# Interface mutations in a minibinder against Maribacter TonB

The starting design is a helical minibinder of 92 residues that lays its first two helices across a largely hydrophobic face of the energy transducer TonB from Maribacter sp.

Target sequence, possibly a single domain: LKMEYQGKISTMFKINEDGSIGNIKTKGRYKILEEEAIRIIKLLPKLQPGLINGEPKKIPFSIPIIFTLH

Starting binder: MSLKELLAQLVNIIYMVKELKDPKIRRIWVGSIAYLLQMAIDKLEEKGDFENAEKLREVRKKLRKKASKETIKEALEVVKEVYKEVKEAANQ

Predicted complex (target, then binder):
Amino acid sequence: LKMEYQGKISTMFKINEDGSIGNIKTKGRYKILEEEAIRIIKLLPKLQPGLINGEPKKIPFSIPIIFTLH
Amino acid sequence: MSLKELLAQLVNIIYMVKELKDPKIRRIWVGSIAYLLQMAIDKLEEKGDFENAEKLREVRKKLRKKASKETIKEALEVVKEVYKEVKEAANQ
Repeated sequence: LKMEYQGKISTMFKINEDGSIGNIKTKGRYKILEEEAIRIIKLLPKLQPGLINGEPKKIPFSIPIIFTLH
Repeated sequence: MSLKELLAQLVNIIYMVKELKDPKIRRIWVGSIAYLLQMAIDKLEEKGDFENAEKLREVRKKLRKKASKETIKEALEVVKEVYKEVKEAANQ
């Protein structure tokens, strides 16, 4: 997929104990980049038990995804 | 977001990104990681922890230069070390 846009997409999501991704929220200038950010988040591998130090029941993330053209 | 929470998020996201196989997707996430590292660096400097700030600055520079499995693994180890120290300092 060739990207014709660039920008910063604010994302908030959680990873549940079973590794599923829940509650994805995005905010940015372009809807097409928000949709791409959701896709990229869903590609993250599942977290497994035994991650370092105090894995909570749900793991919240507040992370921007930054899209740049080459 | 507190420094401790930010570092915990960094550990988790770096760990997951280390396992990504698509180099294009990995590079995008490394950009996000670099952004979060800068936020952690700023918070460490605000607290006067210049030693740990420099450790994060060094790995951030390496990640921005080359988003390889080696640089990502190094970043994970350094962030884990800084996270441990920050947690220990908060408990004193």

Binder helix 1 rests on target strand residues F61 and I63 and loop residues L44, P45, L47 and L51. On helix 2, W29 sits among target F13, I40, I41, L44, I63 and I65, while S32 hydrogen-bonds to the target backbone at P64.

All structures and binding effects here are computed, not measured. Each trial mutates the reference, meaning the best binder so far, and is compared with it.

## Trial 1: Y15V+M16E

In our computational screen, Y15V+M16E is predicted to weaken binding. V15 loses the tyrosine's contacts with target L47 and L51, and E16 keeps target P45 and L47 but gives up L44 and F61. A shorter side chain and a carboxylate probably cover this nonpolar patch poorly.

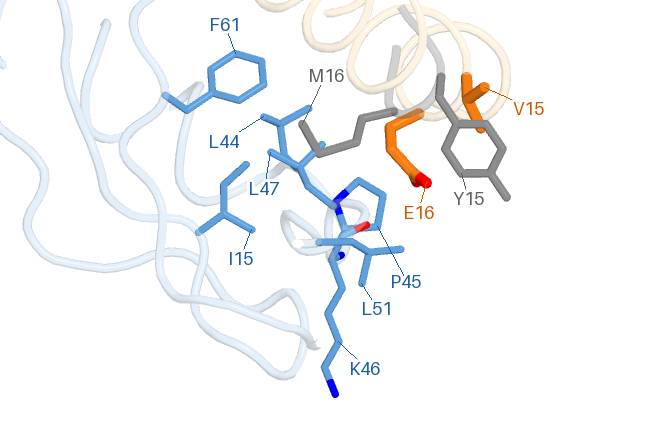
Y15V+M16E, with old side chains gray, new ones orange and target residues, including L44, L47 and L51, blue. In every panel, a dashed line is a polar contact in that particular model; a bond that most other predictions lack is treated as absent in the text.

## Trial 2: I13F+S32V+Y35D

The predicted binding verdict on I13F+S32V+Y35D is much worse. The variant cannot be placed reliably, so only the old contacts offer clues. Valine lacks the hydroxyl that S32 can offer the target backbone, and aspartate removes a ring lying against target K8, P64 and I66.

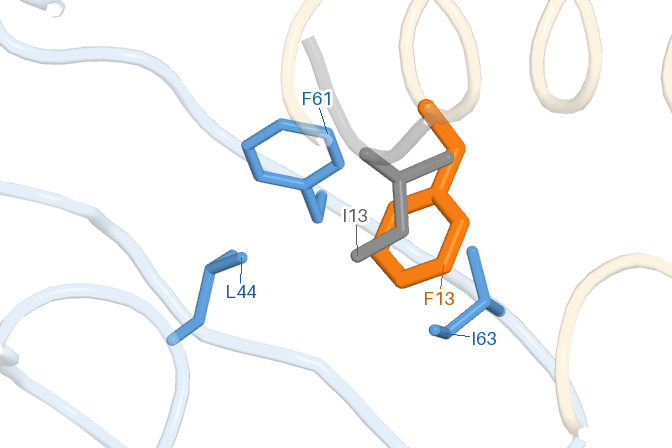
I13F with target L44, F61 and I63.

## Trial 3: I28S+R60L

Introducing I28S+R60L greatly decreases predicted affinity. No dependable complex emerges. Binder I28 normally touches target I40, whereas R60, on helix 3, has no stable target contact. Lost hydrophobic packing is plausible, but so is an effect on the binder's own fold.

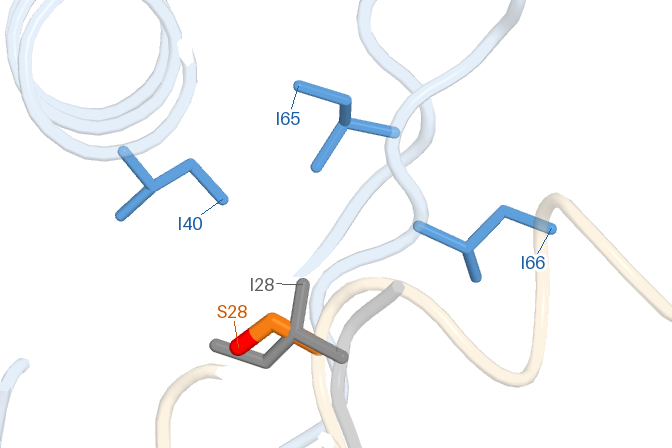
I28S with target I40, I65 and I66.

## Trial 4: L36K+R64K

What L36K+R64K does is sharply reduce modelled binding. The binder's placement becomes uncertain. Lysine puts a charge where leucine met target I63, which may matter more than the conservative exchange on helix 3, although the two are not separated.

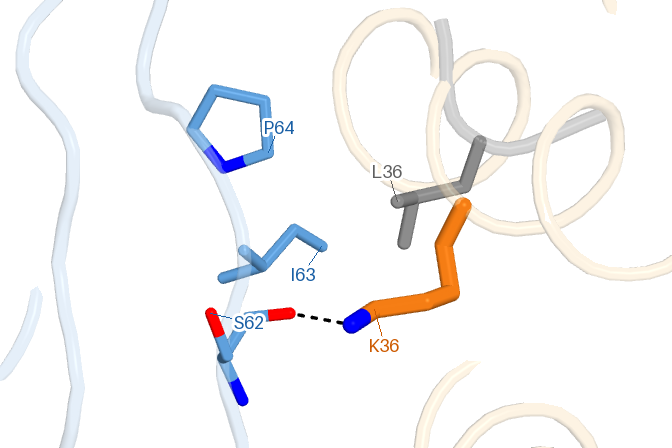
L36K with target S62, I63 and P64.

## Trial 5: W29I+L36G

In our screen, W29I+L36G is predicted to weaken binding greatly. I29 retains target I40 and L44 but no longer reaches F13, I41, I63 or I65, and G36 loses target I63. The hydrophobic centre of the site appears underfilled, and glycine may also loosen helix 2.

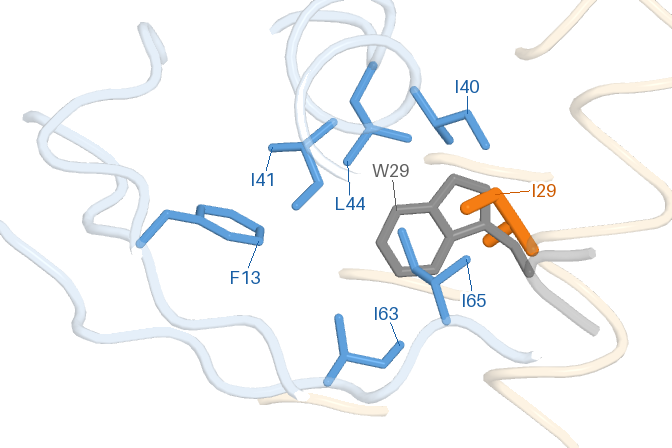
W29I with target F13, I40, L44 and I65.

## Trial 6: L20K+I25T

For L20K+I25T, the computed verdict is much poorer binding. The model settles on no trustworthy arrangement. In the reference, binder L20 and I25 together cover target I40, L43, L44 and P45, a nonpolar surface that presumably offers little to more polar replacements.

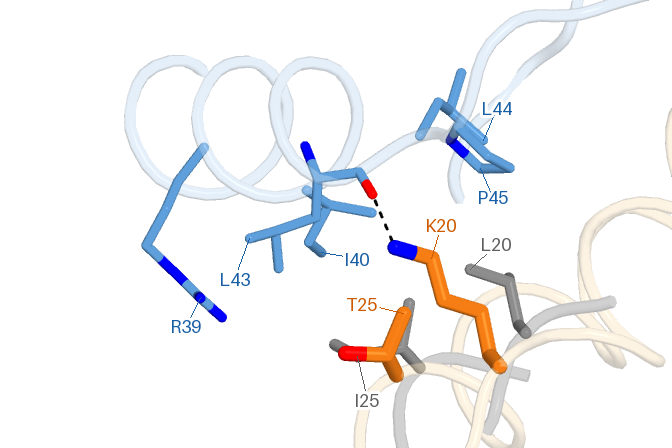
L20K+I25T with target I40, L43, L44 and P45.

## Trial 7: Q9R+N12I

Introducing Q9R+N12I increases predicted affinity. Both original side chains pack only against target F61. R9 now extends along target I59, P60 and F61, and its hydrogen bond goes to the backbone of P60 in place of S62. I12 adds target L47 and I59.

Arginine's long aliphatic stem and the nonpolar isoleucine seem to cover this strand better, outweighing lost contacts such as that of binder M16 with target F61. Both mutations enter the reference.

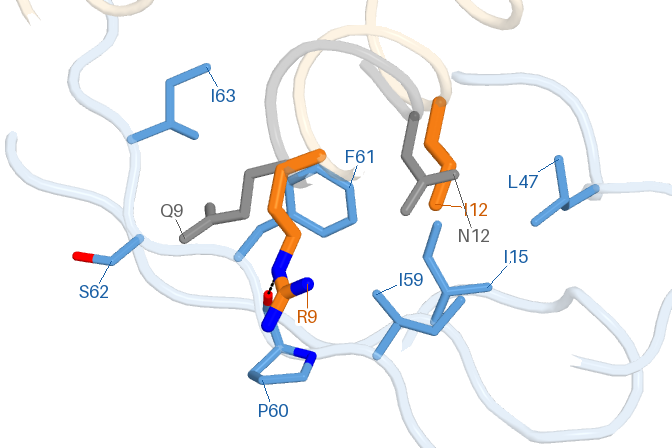
Q9R+N12I with target L47, I59, P60 and F61.

## Trial 8: I13D+I25R+L36F

The modelled effect of I13D+I25R+L36F is a steep fall in binding. No reliable binding mode is found. Charges replace isoleucines that touched target L44, I40 and L43, probably at a desolvation cost, and phenylalanine adds bulk beside target I63.

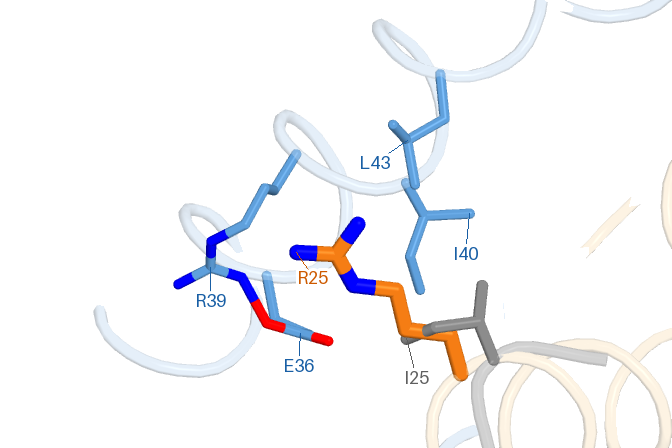
I25R with target E36, R39, I40 and L43.

## Trial 9: I25D+W29F+G31Q

Our screen predicts that I25D+W29F+G31Q weakens binding. D25 trades packing against target I40 and L43 for a salt bridge to R39, but lies near the like charge of target E36. F29 loses target F13 and I63. The salt bridge and the fuller contact of Q31 with target I66 apparently fail to compensate.

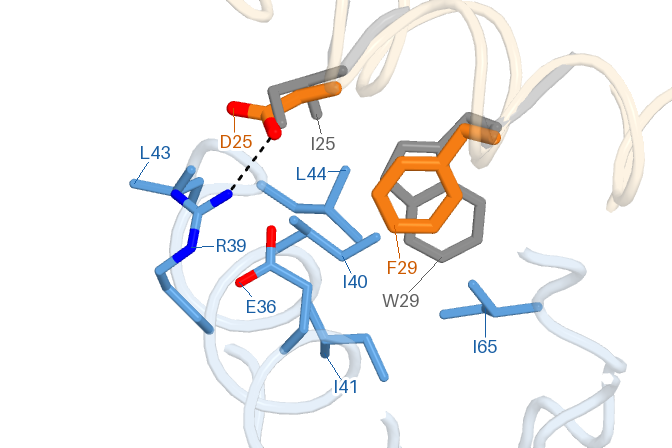
I25D+W29F with target E36, R39, I40 and L44.

## Trial 10: A8E+L10F+L36A

The predicted verdict on A8E+L10F+L36A is improved binding. Binder E8 and I12 both gain contact with target I52, and A36 still touches target I63 despite its size. The hydrogen bond from binder S32 moves along the target backbone from P64 to I66.

Alanine may let helix 2 settle differently, while any contribution from F10, which has no stable target contact, is probably indirect. No single mutation can be credited, and all three pass into the reference.

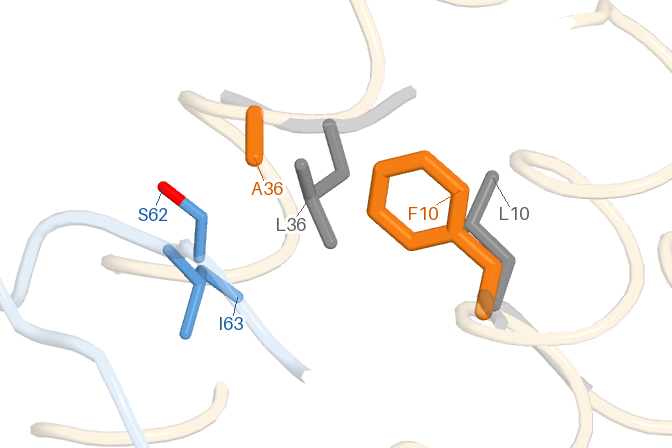
L10F+L36A with target S62 and I63.

## Trial 11: E8I+A36F

Introducing E8I+A36F greatly lowers computed affinity. I8 loses target I52. F36 adds target P64, but binder W29 parts from target I63 and binder Y35 from target K8. The large ring may displace helix 2, gaining contact at its neighbours' expense.

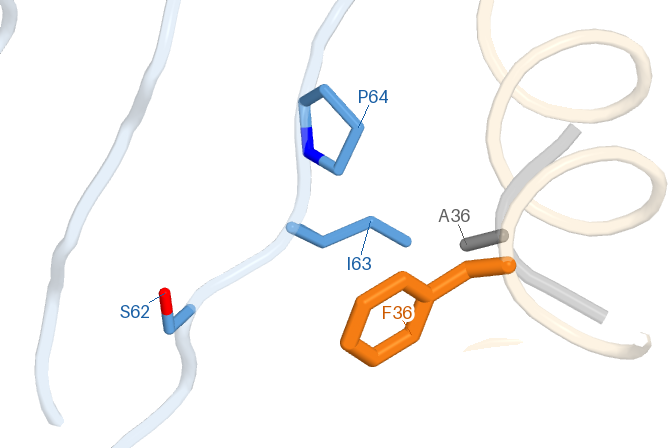
A36F with target S62, I63 and P64.

## Trial 12: E8M+V17Q

What E8M+V17Q does is strongly reduce predicted binding. The complex is too uncertain to interpret. In the reference, E8 meets target I52 and V17 only grazes target L44, so the contacts do not explain a loss this large.

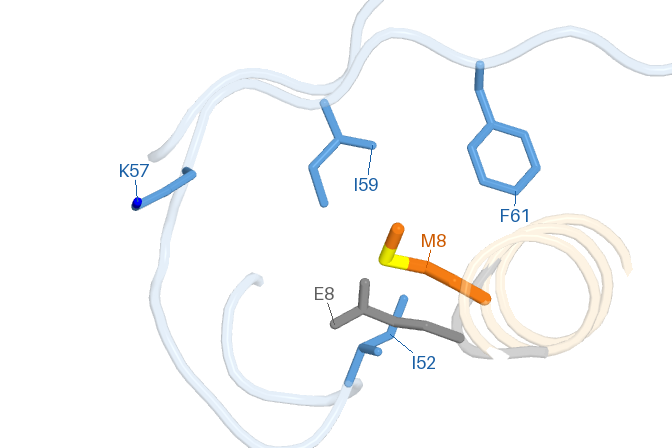
E8M with target I52, K57, I59 and F61.

## Trial 13: R9E+L20V+I25V

In our screen, R9E+L20V+I25V is predicted to weaken binding. E9 keeps target F61 but loses I59, P60 and the backbone hydrogen bond, and neither valine holds target L43. The shorter side chains seem to cost more than a new salt bridge between binder E8 and target K57 returns.

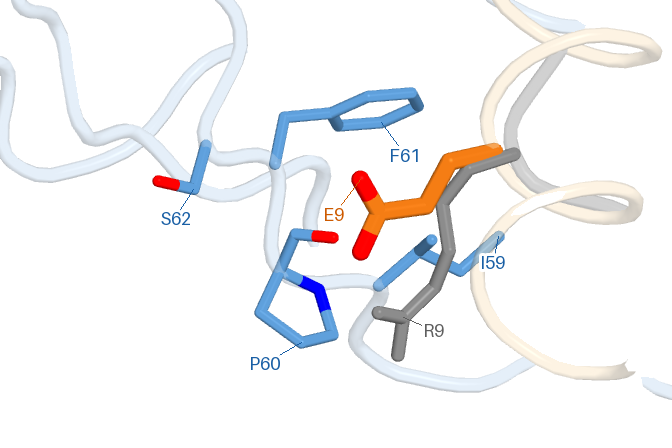
R9E with target I59, P60 and F61.

## Trial 14: L20Y+I28L

For L20Y+I28L, the modelled verdict is far weaker binding. Y20 hydrogen-bonds to the backbone of target I40, while binder W29 loses the bond it makes there in the reference, along with its contact to target I63. L28 keeps target F67 but leaves I40. Tyrosine may compete with the tryptophan, though altered branching at binder position 28 could also contribute.

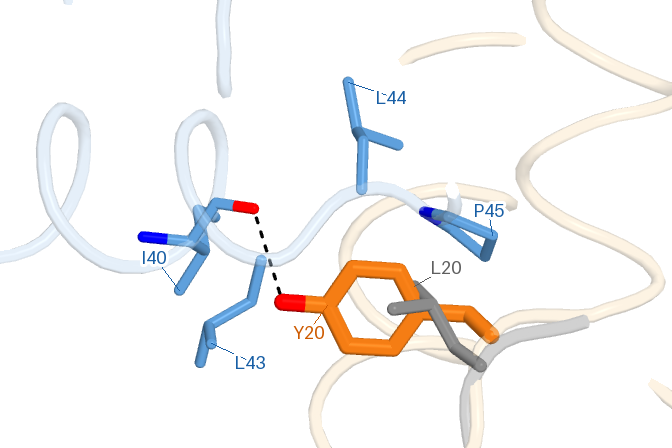
L20Y with target I40, L43, L44 and P45.

## Trial 15: E8V+R9Y+I13V

Introducing E8V+R9Y+I13V sharply decreases expected affinity. The variant has no convincing position on the target. The replaced residues span target L44, I52 and I59 to F61, so helix 1 may lose much of its grip, and valine's low helix propensity could compound this.

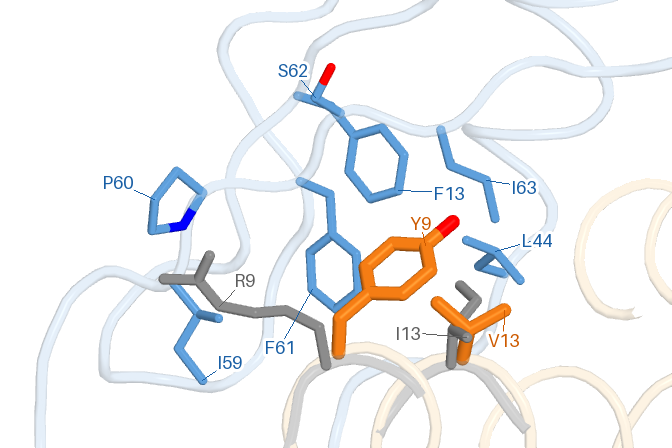
R9Y+I13V laid onto the reference pose, with target L44, I59, P60 and F61.

## Trial 16: R9S+A36E

The computed effect of R9S+A36E is to reduce binding. S9 touches only target F61 and forfeits the hydrogen bond to P60. Binder E36 adds target P64 but brings a charge against nonpolar I63, while binder W29 loses its bond to target I40. Either mutation could be responsible.

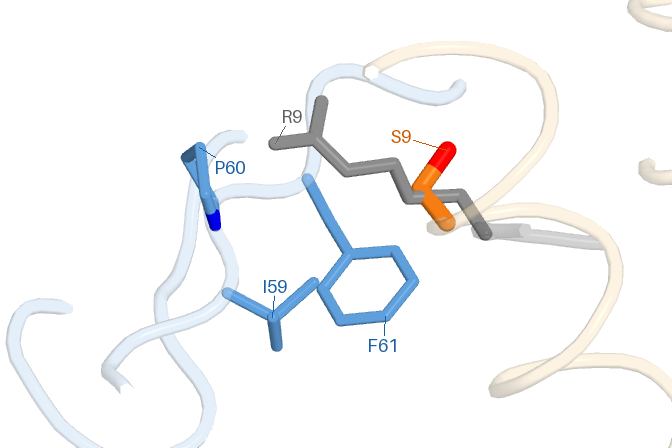
R9S with target I59, P60 and F61.

## Trial 17: R9Q+F10L+I12Y

Our screen predicts that R9Q+F10L+I12Y weakens binding. Q9 returns to bonding with the backbone of target S62 and leaves I59 and P60. Y12 keeps the isoleucine's partners and adds a hydrogen bond to target N53, while L10 stays off the interface. The result is consistent with arginine's reach being useful, without isolating it.

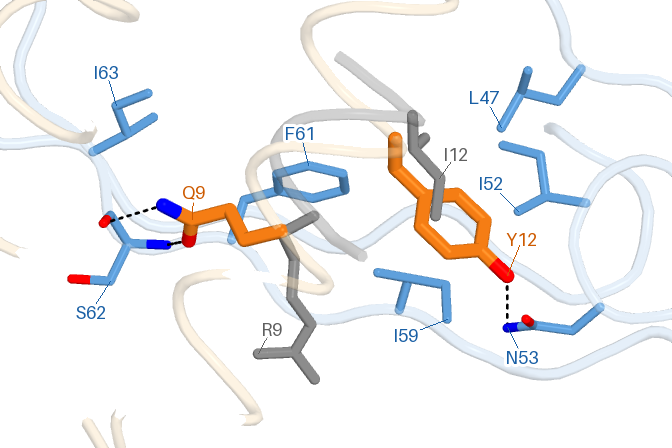
R9Q+I12Y with target I52, N53, I59, F61 and S62.

## Trial 18: M16W+W29F+S32Y

The predicted binding verdict on M16W+W29F+S32Y is much worse. W16 reaches target F13 and F61 and bonds to the P45 backbone, but F29 retains only target I40 and L44. The hydrogen bonds from binder positions 29 and 32 to the target backbone both disappear. Added bulk on helix 1 apparently cannot make up for a poorly seated helix 2.

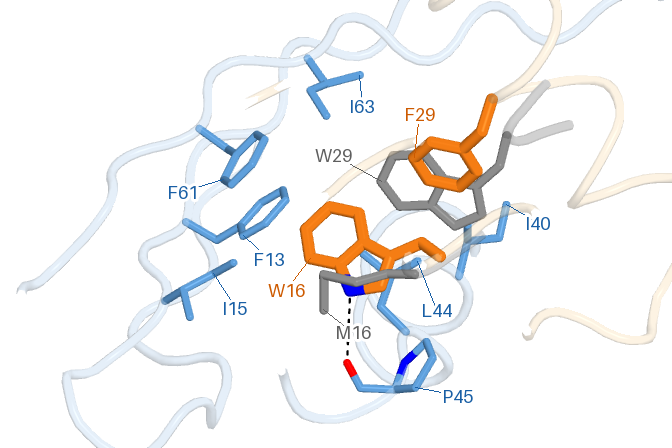
M16W+W29F with target F13, I40, L44, P45 and F61.

## The final design

The best design is the one from trial 10. It carries A8E+Q9R+L10F+N12I+L36A and is predicted to bind far better than the start, with a confidently modelled interface.

Final binder: MSLKELLERFVIIIYMVKELKDPKIRRIWVGSIAYALQMAIDKLEEKGDFENAEKLREVRKKLRKKASKETIKEALEVVKEVYKEVKEAANQ

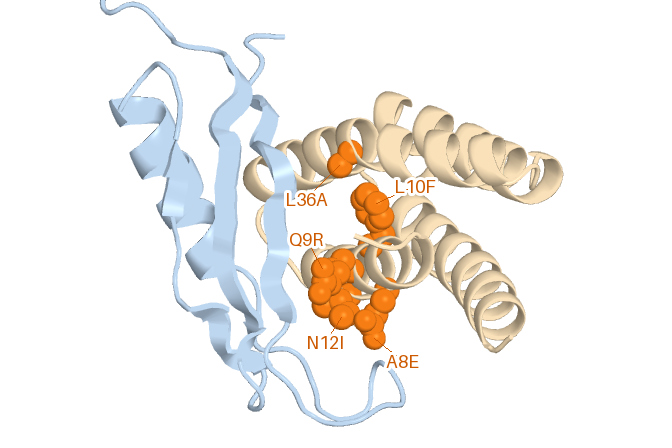
The final complex, with the target pale blue, the binder pale orange and side chains that differ from the start as orange spheres.

## What this target wants from a binder

The predictions favor broad hydrophobic coverage, secured by hydrogen bonds to the target backbone. Because every trial combines mutations, preferences at single positions remain inferences.

On binder helix 2, they favor tryptophan at 29 to span the target's helix and strands, isoleucines at 25 and 28 against target I40, serine at 32 for backbone bonding and tyrosine at 35 over target K8, P64 and I66. Position 36 suits an aliphatic residue, with alanine in the best design. Glycine, phenylalanine and charged residues there appear only in poorer variants.

On helix 1, they favor arginine at 9 along target I59 to F61, isoleucines at 12 and 13, tyrosine at 15 and methionine at 16, with glutamate at 8 beside target I52. Leucine at loop position 20 covers target L43 and L44.

The predictions argue against shrinking binder W29 or R9, placing charges at binder positions 13, 16, 20 or 25, and adding aromatic bulk at 20, 32 or 36. A new salt bridge or hydrogen bond is no assurance of better modelled binding when it comes at the cost of existing packing.